# Mutating a nanobody against a trafficking protein particle complex subunit

The target is a trafficking protein particle complex subunit from Eumetazoa: MAVCVSVIGKENSPLYVWVGSGREELHLHYLAHTGLDVIQEKITSVTKTPGDTRDLYLGLLYATEEYKVFGYTTNTRIKFVIITDAANTTLRDNEIRMMFRRLHSLYTNVVCNPFYIPGHQISSREFDKGVAALVAGN

Starting nanobody, numbered sequentially like the target: EVQLVESGGGLVQPGGSLRLSCAASGFKFSYFYMSWVRQAPGKGLEWIGRINVIGITNYNPSLQSLVTISRDNSKNTLYLQMNSLRAEDTATYYCAREKPFGDEFDYWGQGTTVTVSS

Predicted structure:
């Protein structure tokens, strides 16, 4: 199942990190940070051709014995990282992709609020509820 | 208790090479980012670089050509390889455990001193 959901800003600071109940929070923060490192390598190595359309979903970034780490980047350099148990076989690639699309929509709603200051941590009950629904499979 | 113990420092001639080691204990070494930091006599702290949980390194651009950071998770050991050493590389070298997403360190070693002199 999804055990960590994170939103990382343009300046590579964590805007939001959710960790599942009973999980090692500090460890999952390191795994999310490592996911950002991989995203940055992928973005840097991709050819930037005029008119080229890149898929926002980056797929599996890396895996450990315990976890799989997936990535996504917006056209505005916001990054999302979702971490699942490595033994989880129920979340297929399409389902992970759909989770990222939902997270992107939730993020868009946050930045459309004129009182939200871009680059600051996300502090929104609506966003919290959206992430909770997303990880529960709703 | 978290412990970080640097070793491998000493006197080396200009142009020489040196490999420093940091033995880690008291935590799951493989779960953590690790960094090297140095302090020349009378100077402030200078970040050298870091290595993440899967081996990706990031370096201070001014030192990038001179240093290589590696880790051996089976031995709980962090390494710093330094080449083409100069007198200005004389410093105390520390390993440190890095907090995630931050430029903060929660645990430091005692340091090992490197002196570059003819």
């Amino acid at each position: 199942m999804a055990v960590c959901v994170s939103v990382i800003g343009k300046e590579n600071s964590p805007l939001y990190v959710w960790v599942g109940s009973g999980r090692e929070e500090l460890h999952l923060h390191y795994l999310a940070h490592t996911g950002l490192d991989v995203i940055q390598e992928k973005i840097t190595s991709v050819t930037k051709t005029p008119g080229d359309t890149r898929d926002l979903y980056l797929g599996l970034l890396y895996a450990t014995e315990e976890y799989k780490v997936f990535g996504y980047t917006t056209n505005t350099r916001i990054k999302f990282v979702i971490i699942t148990d490595a033994a989880n076989t129920t979340l297929r690639d399409n389902e992970i992709r759909m989770m990222f699309r939902r997270l992107h929509s939730l993020y868009t709603n946050v930045v459309c609020n004129p009182f939200y200051i871009p680059g600051h941590q996300i502090s929104s009950r609506e966003f919290d509820k959206g992430v909770a629904a997303l990880v529960a499979g709703n | 208790e978290v412990q970080l113990v640097e070793s491998g420092g000493g006197l080396v001639q200009p142009g020489g090479s040196l490999r420093l080691s940091c033995a880690a204990s008291g935590f799951k070494f493989s779960y953590f980012y690790m960094s090297w930091v140095r302090q020349a006599p009378g100077k402030g702290l200078e970040w050298i670089g870091r290595i993440n949980v899967i081996g990706i390194t990031n370096y201070n651009p001014s030192l990038q050509s001179l240093v290589t950071i590696s880790r051996d998770n089976s031995k709980n050991t962090l390494y710093l390889q330094m080449n083409s050493l100069r007198a200005e590389d004389t410093a105390t070298y520390y390993c440190a455990r890095e907090k995630p997403f931050g430029d903060e360190f929660d645990y430091w070693g005692q340091g090992t001193t490197v002196t570059v002199s003819s």

All structures and binding outcomes here are computed predictions, not laboratory measurements.

Mutant 1. With p.Val53Thr + p.Ile56Phe + p.Phe101Met applied to the starting nanobody, our first template, predicted binding is greatly reduced. In the template's CDR2 loop, Val53 rests on target Thr34, and Ile56 on target Asp37 and Glu41. In CDR3, Phe101 nestles among target Ile8, Pro14, Ala32 and His33. Losing that ring may be costly, but the mutant has no reliable placement to inspect.

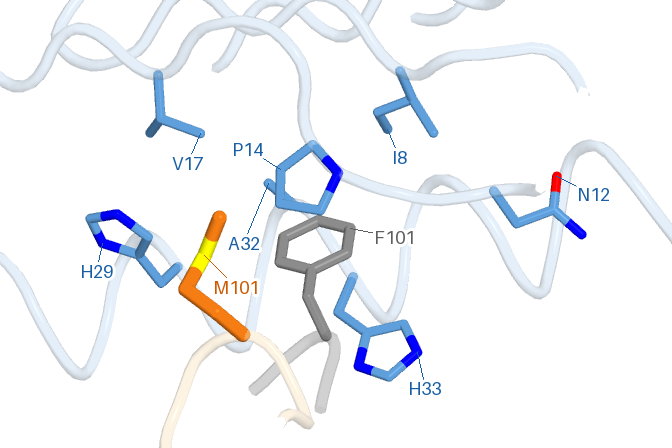
p.Phe101Met is overlaid on the template's pose near target Ile8, Pro14 and His33, with the old side chain gray, the new one orange and target residues blue. These views use one predicted model apiece and draw its polar contacts as dashes; some don't hold up in repeat predictions, and the text doesn't count them.

Mutant 2. The p.Tyr31Phe + p.Asn52Tyr + p.Ile54Pro mutant's modelled grip is far looser than the template's, and no convincing complex forms. Previously, Tyr31 touches target His27, Asn52 hydrogen-bonds to target Asp37, and Ile54 lies against target Thr34 and Tyr62. A bulky tyrosine could disrupt that hydrogen bond, while proline could distort CDR2.

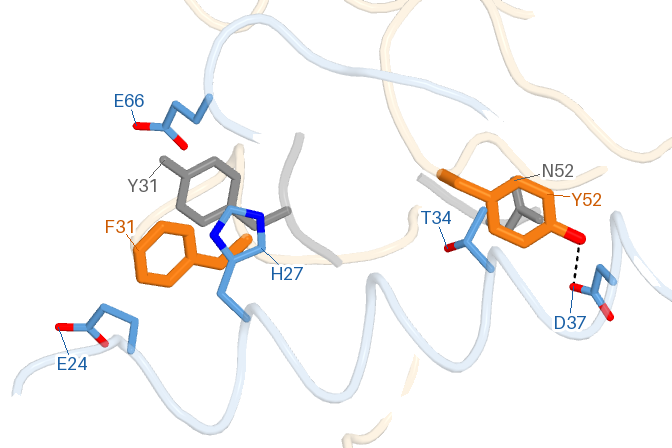
p.Tyr31Phe + p.Asn52Tyr are shown with target His27, Thr34 and Asp37.

Mutant 3. What happens to predicted binding with p.Ile56His + p.Pro100Tyr is that it drops sharply. The template's Pro100 fits against Leu26, His29 and Tyr30 on a target helix. Tyrosine may be too large there, although the mutant's placement is uncertain and the change beside target Asp37 and Glu41 could also contribute.

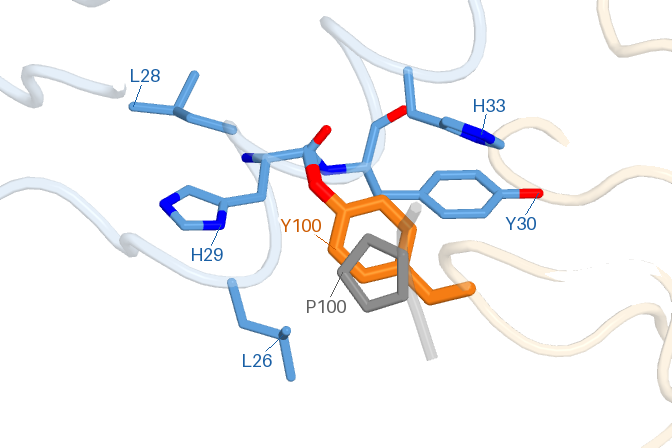
p.Pro100Tyr is shown with target Leu26, His29 and Tyr30.

Mutant 4. With p.Tyr31Ile + p.Phe32Ala applied in CDR1, binding is predicted to be enhanced. Ile31 keeps the contact with target His27, while Ala32 keeps target Tyr30 but gives up Leu26. The nanobody's Tyr33 gains packing against target Thr34, suggesting that smaller neighbours let it settle onto the helix. This mutant becomes the template.

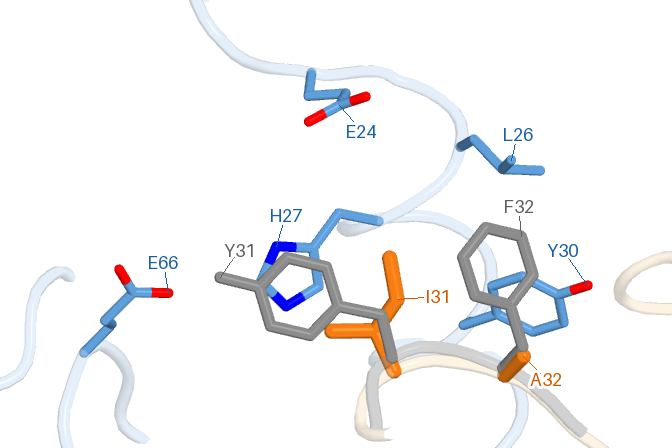
p.Tyr31Ile + p.Phe32Ala are shown with target Leu26, His27 and Tyr30.

Mutant 5. The p.Tyr33Ile + p.Phe101Tyr mutant's predicted grip is about as tight as before. Ile33 still touches target Tyr30 and His33 but loses tyrosine's hydrogen bonds to target His33, Thr34 and Asp37. Tyr101 trades target Ala32 for His29 and Leu36. Losses and gains may cancel, and the template stays.

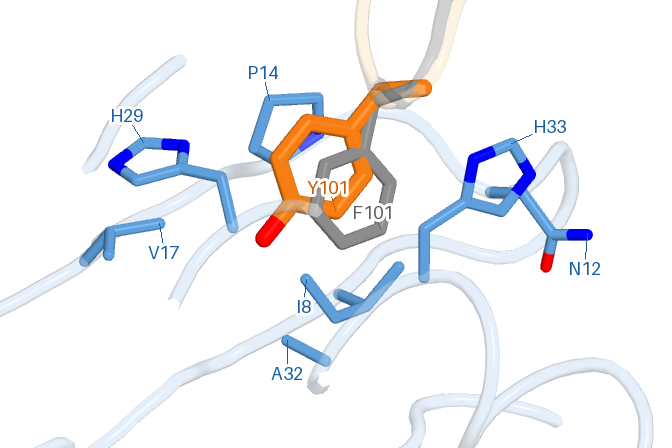
p.Phe101Tyr is shown with target Ile8, Pro14, His29 and His33.

Mutant 6. With p.Ile31Tyr + p.Pro100Leu, computed binding goes down steeply, leaving no trustworthy complex. Tyr31 merely restores the starting residue beside target His27, so suspicion falls on Leu100. Proline's compact, rigid ring may be what shapes CDR3 against target Leu26, His29 and Tyr30.

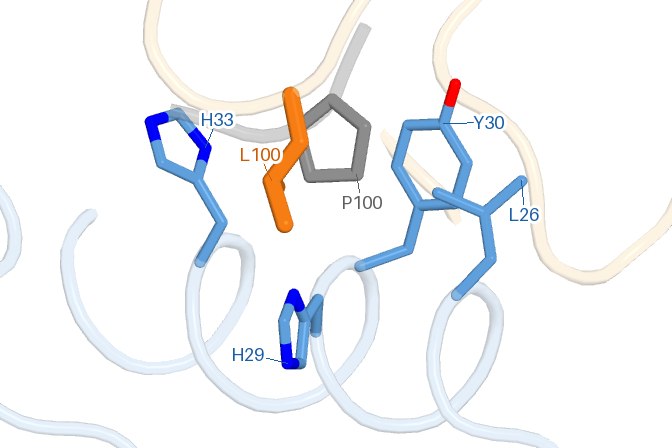
p.Pro100Leu is shown with target Leu26, His29 and Tyr30.

Mutant 7. With p.Ile56Thr + p.Glu98Tyr applied, expected binding is reduced. Ile56 covers target Asp37, Val38 and Glu41, whereas Thr56 only grazes Glu41. Position 98 keeps its backbone hydrogen bond to target Tyr30. Despite some new contacts elsewhere, nanobody Ala32 leaves target Tyr30, and nanobody Tyr33 loses its bonds to the target backbone, so the cost may lie in a disturbed CDR1.

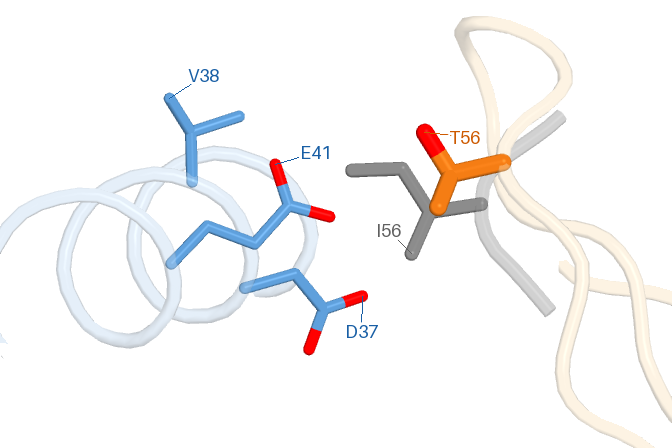
p.Ile56Thr is shown with target Asp37, Val38 and Glu41.

Mutant 8. The p.Tyr33Trp + p.Phe101Trp mutant's modelled grip is tighter than before. Trp33 spreads over target Tyr30, His33, Thr34 and Asp37, retaining only the Thr34 hydrogen bond. Trp101 keeps phenylalanine's contacts and adds packing and a hydrogen bond with target His29. Tryptophan's broad ring and NH donor plausibly suit both sites, though neither mutation is tested alone. Both enter the template.

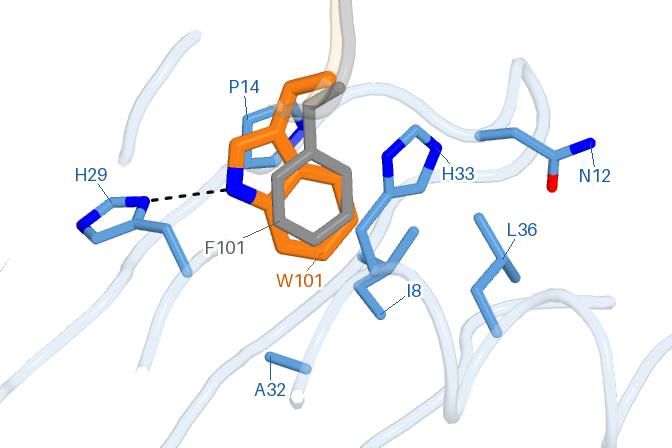
p.Phe101Trp is shown with target Ile8, Pro14, His29 and His33.

Mutant 9. What happens to predicted binding with p.Val53Ile + p.Pro100Ser + p.Trp101Leu is that it plunges, and the nanobody cannot be placed reliably. Isoleucine adds bulk where Val53 meets target Tyr30 and Thr34. The likelier problem is that CDR3 loses both proline's rigidity and tryptophan's broad contact around target His29.

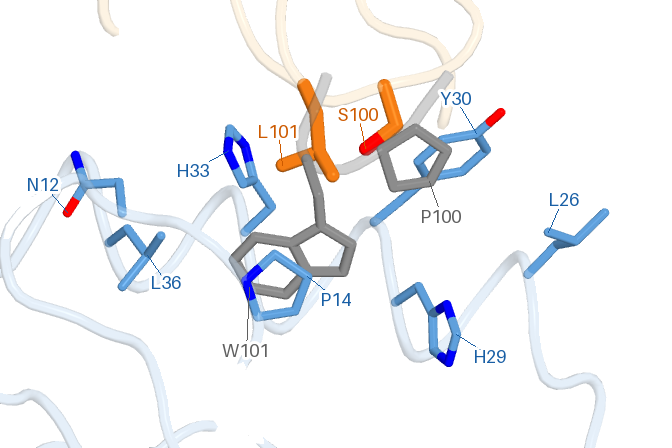
p.Pro100Ser + p.Trp101Leu are shown with target Pro14, His29 and Tyr30.

Mutant 10. With p.Trp33Lys + p.Val53Ile + p.Lys99Tyr applied, computed binding is greatly reduced. The new contacts look attractive: Lys33 forms a salt bridge with target Asp37 and a hydrogen bond with target His33, Ile53 trades target Tyr30 for Tyr62, and Tyr99 reaches target Leu26. They apparently cannot make up for the packing lost at nanobody positions 32 and 33.

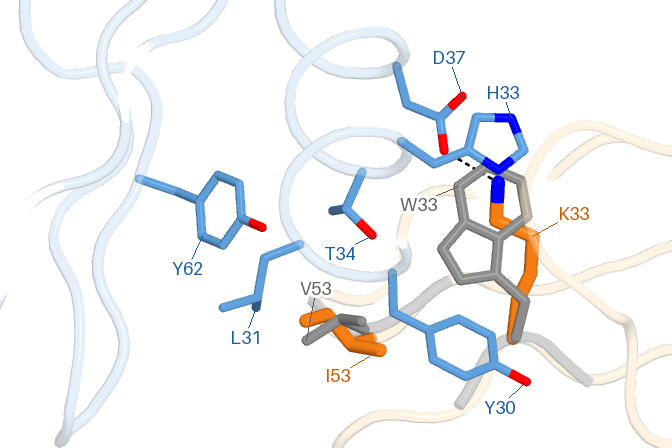
p.Trp33Lys + p.Val53Ile are shown with target Tyr30, Asp37 and Tyr62.

Mutant 11. The p.Arg97Val + p.Trp101Tyr mutant's predicted grip is much looser than before. Tyr101 keeps target Pro14, His29 and His33 but loses Ile8, Ala32 and the hydrogen bond to His29. Nanobody Ala32 also slips off target Tyr30. Position 97 only brushes the target with either side chain, so any effect there is probably indirect, perhaps through loop shape.

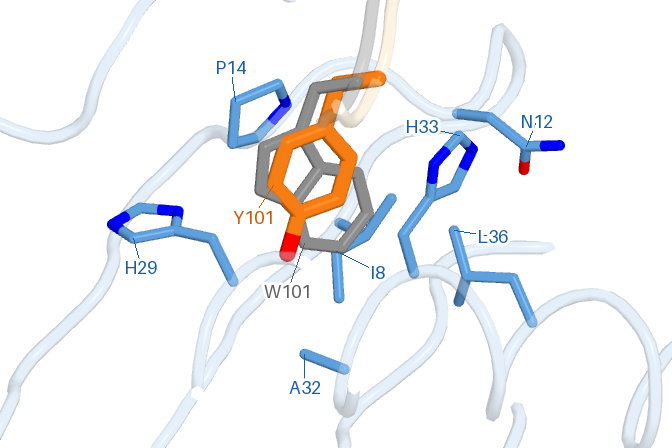
p.Trp101Tyr is shown with target Ile8, His29 and Ala32.

Mutant 12. With p.Ala32Ile + p.Val53Ser, modelled binding more or less stays put. Ile32 touches target Tyr30 as alanine does. Ser53 replaces valine's packing against target Tyr30 and Thr34 with a hydrogen bond to Thr34, plausibly an even exchange beside a hydroxyl group. Neither mutation is kept.

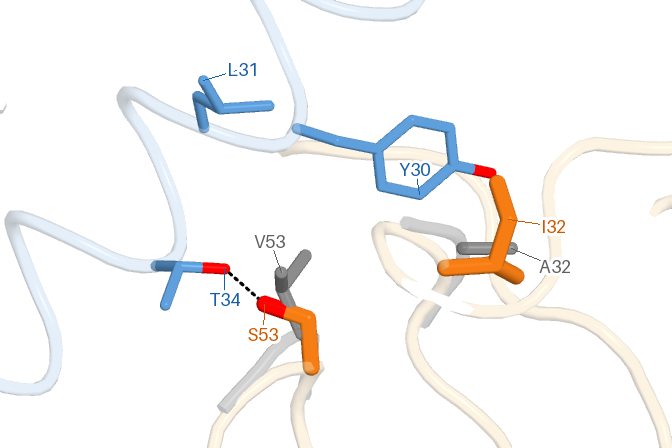
p.Ala32Ile + p.Val53Ser are shown with target Tyr30, Leu31 and Thr34.

Mutant 13. With p.Trp33Asp + p.Ile54Leu applied, binding is predicted to be reduced. Leu54 preserves the contacts with target Thr34 and Tyr62. Asp33, however, packs only against target Tyr30 and brings a negative charge close to target Asp37. Lost surface and charge repulsion are the likely costs.

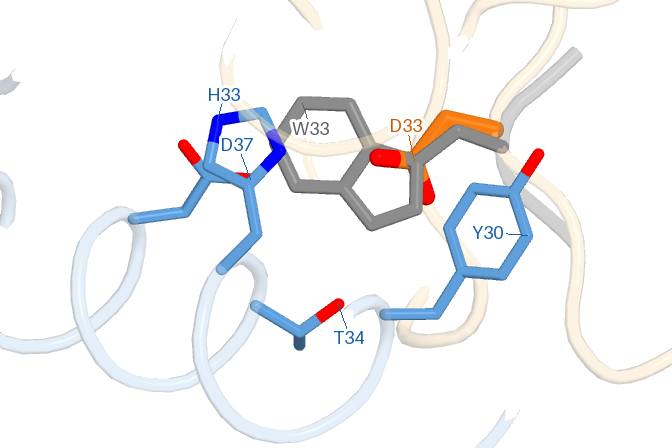
p.Trp33Asp is shown with target Tyr30, His33, Thr34 and Asp37.

Mutant 14. The p.Val53His + p.Trp101Ser mutant's computed grip is far looser than before, with no dependable binding arrangement. Serine seems too short to span target Ile8, Pro14 and the helix as tryptophan does. Histidine may also crowd valine's place beside target Tyr30 and Thr34.

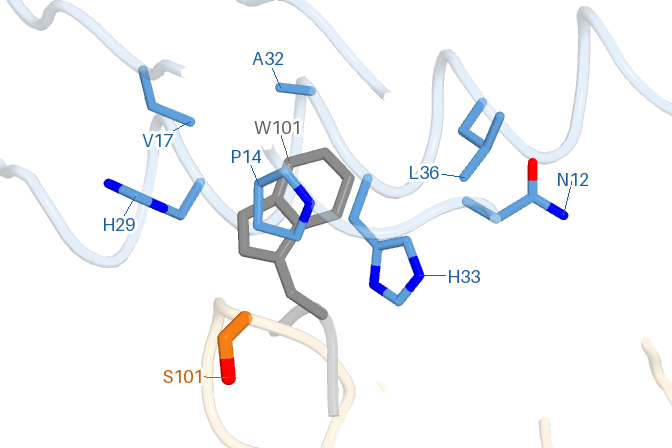
p.Trp101Ser is overlaid on the template's pose near target Pro14, His29 and His33.

Mutant 15. What happens to expected binding with p.Trp33Lys + p.Trp101Gln is that it falls steeply. Both large rings contacting target His33 give way to flexible polar chains, and no credible complex emerges. Hydrogen-bonding ability alone appears to be a poor substitute for their packing.

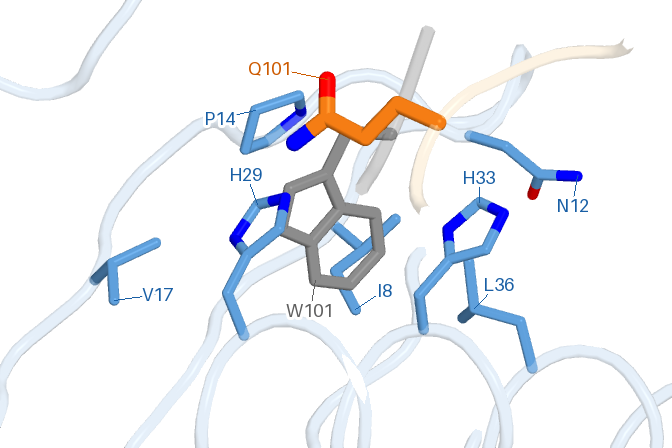
p.Trp101Gln is shown with target Ile8, Pro14, His29 and His33.

Mutant 16. With p.Gly55Ala + p.Ile56Thr + p.Asp103Ser applied, predicted binding is enhanced, and all three enter the template. The contacts do not explain this: none of the new residues touches the target steadily, and Ile56's packing against target Asp37, Val38 and Glu41 disappears. Thr56 also occurs in mutant 7, so that setback may reflect its partner mutation or the different template.

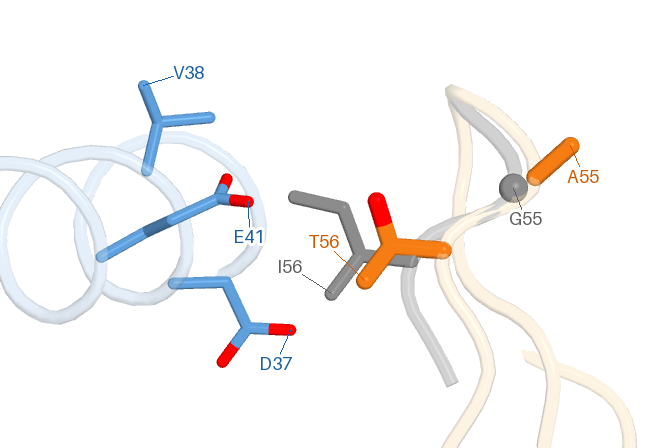
p.Gly55Ala + p.Ile56Thr are shown with target Asp37, Val38 and Glu41.

Mutant 17. The p.Ala32Met + p.Trp33Leu + p.Val53Arg mutant's modelled grip is much looser than the new template's. All three original residues touch target Tyr30. Removing the broad ring while adding long chains nearby may spoil that fit, though the mutant's position is too uncertain to tell.

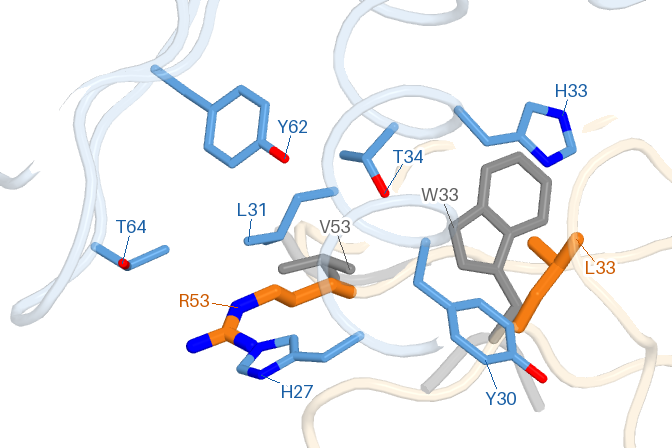
p.Trp33Leu + p.Val53Arg are shown with target Tyr30, Thr34 and Tyr62.

Mutant 18. With p.Trp33Asn + p.Asn52Ile, predicted binding goes down sharply. Asn33 retains only target Tyr30 from tryptophan's footprint, and nanobody Val53 loses its contact with that residue. Ile52 touches target Asp37 but cannot supply asparagine's hydrogen bond, probably leaving the charged group less well satisfied.

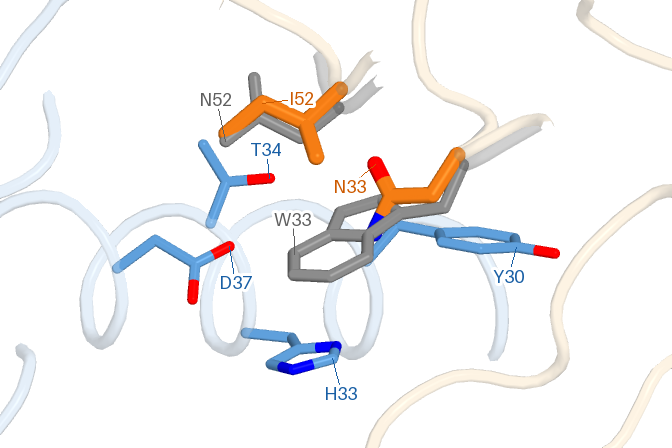
p.Trp33Asn + p.Asn52Ile are shown with target Tyr30, Thr34 and Asp37.

The best design overall is mutant 16, which has a confidently modelled interface and is predicted to bind far better than the start. It carries p.Tyr31Ile + p.Phe32Ala + p.Tyr33Trp + p.Gly55Ala + p.Ile56Thr + p.Phe101Trp + p.Asp103Ser.

Its sequence is: EVQLVESGGGLVQPGGSLRLSCAASGFKFSIAWMSWVRQAPGKGLEWIGRINVIATTNYNPSLQSLVTISRDNSKNTLYLQMNSLRAEDTATYYCAREKPWGSEFDYWGQGTTVTVSS

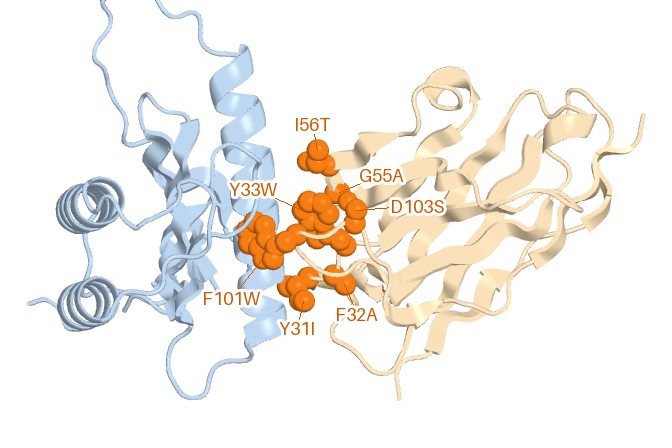
The final complex shows the target in pale blue and the nanobody in pale orange, with side chains that differ from the start as orange spheres.

The predictions favor a binder that covers the target helix from Leu26 to Asp37, anchored by two tryptophans. Nanobody Trp33 lies across the helix and hydrogen-bonds to target Thr34, while Trp101 reaches target Ile8 and Pro14 and hydrogen-bonds to His29. Around them, the favored design keeps a compact Pro100, a polar Asn52 for target Asp37, and a hydrophobic Ile54 against target Thr34 and Tyr62. Nanobody Glu98 bonds through its backbone to target Tyr30, and nanobody Lys28 pairs with target Glu66.

Modest aliphatic side chains suit nanobody positions 31, 32 and 53, with some latitude at the latter two, and position 56 need not touch the target. Because mutations always come in groups, the warnings are inferences. The predictions favor keeping Pro100 and Asn52, avoiding nonaromatic residues at 101, and not trading the ring at 33 for a small polar or charged side chain, even one that offers a salt bridge.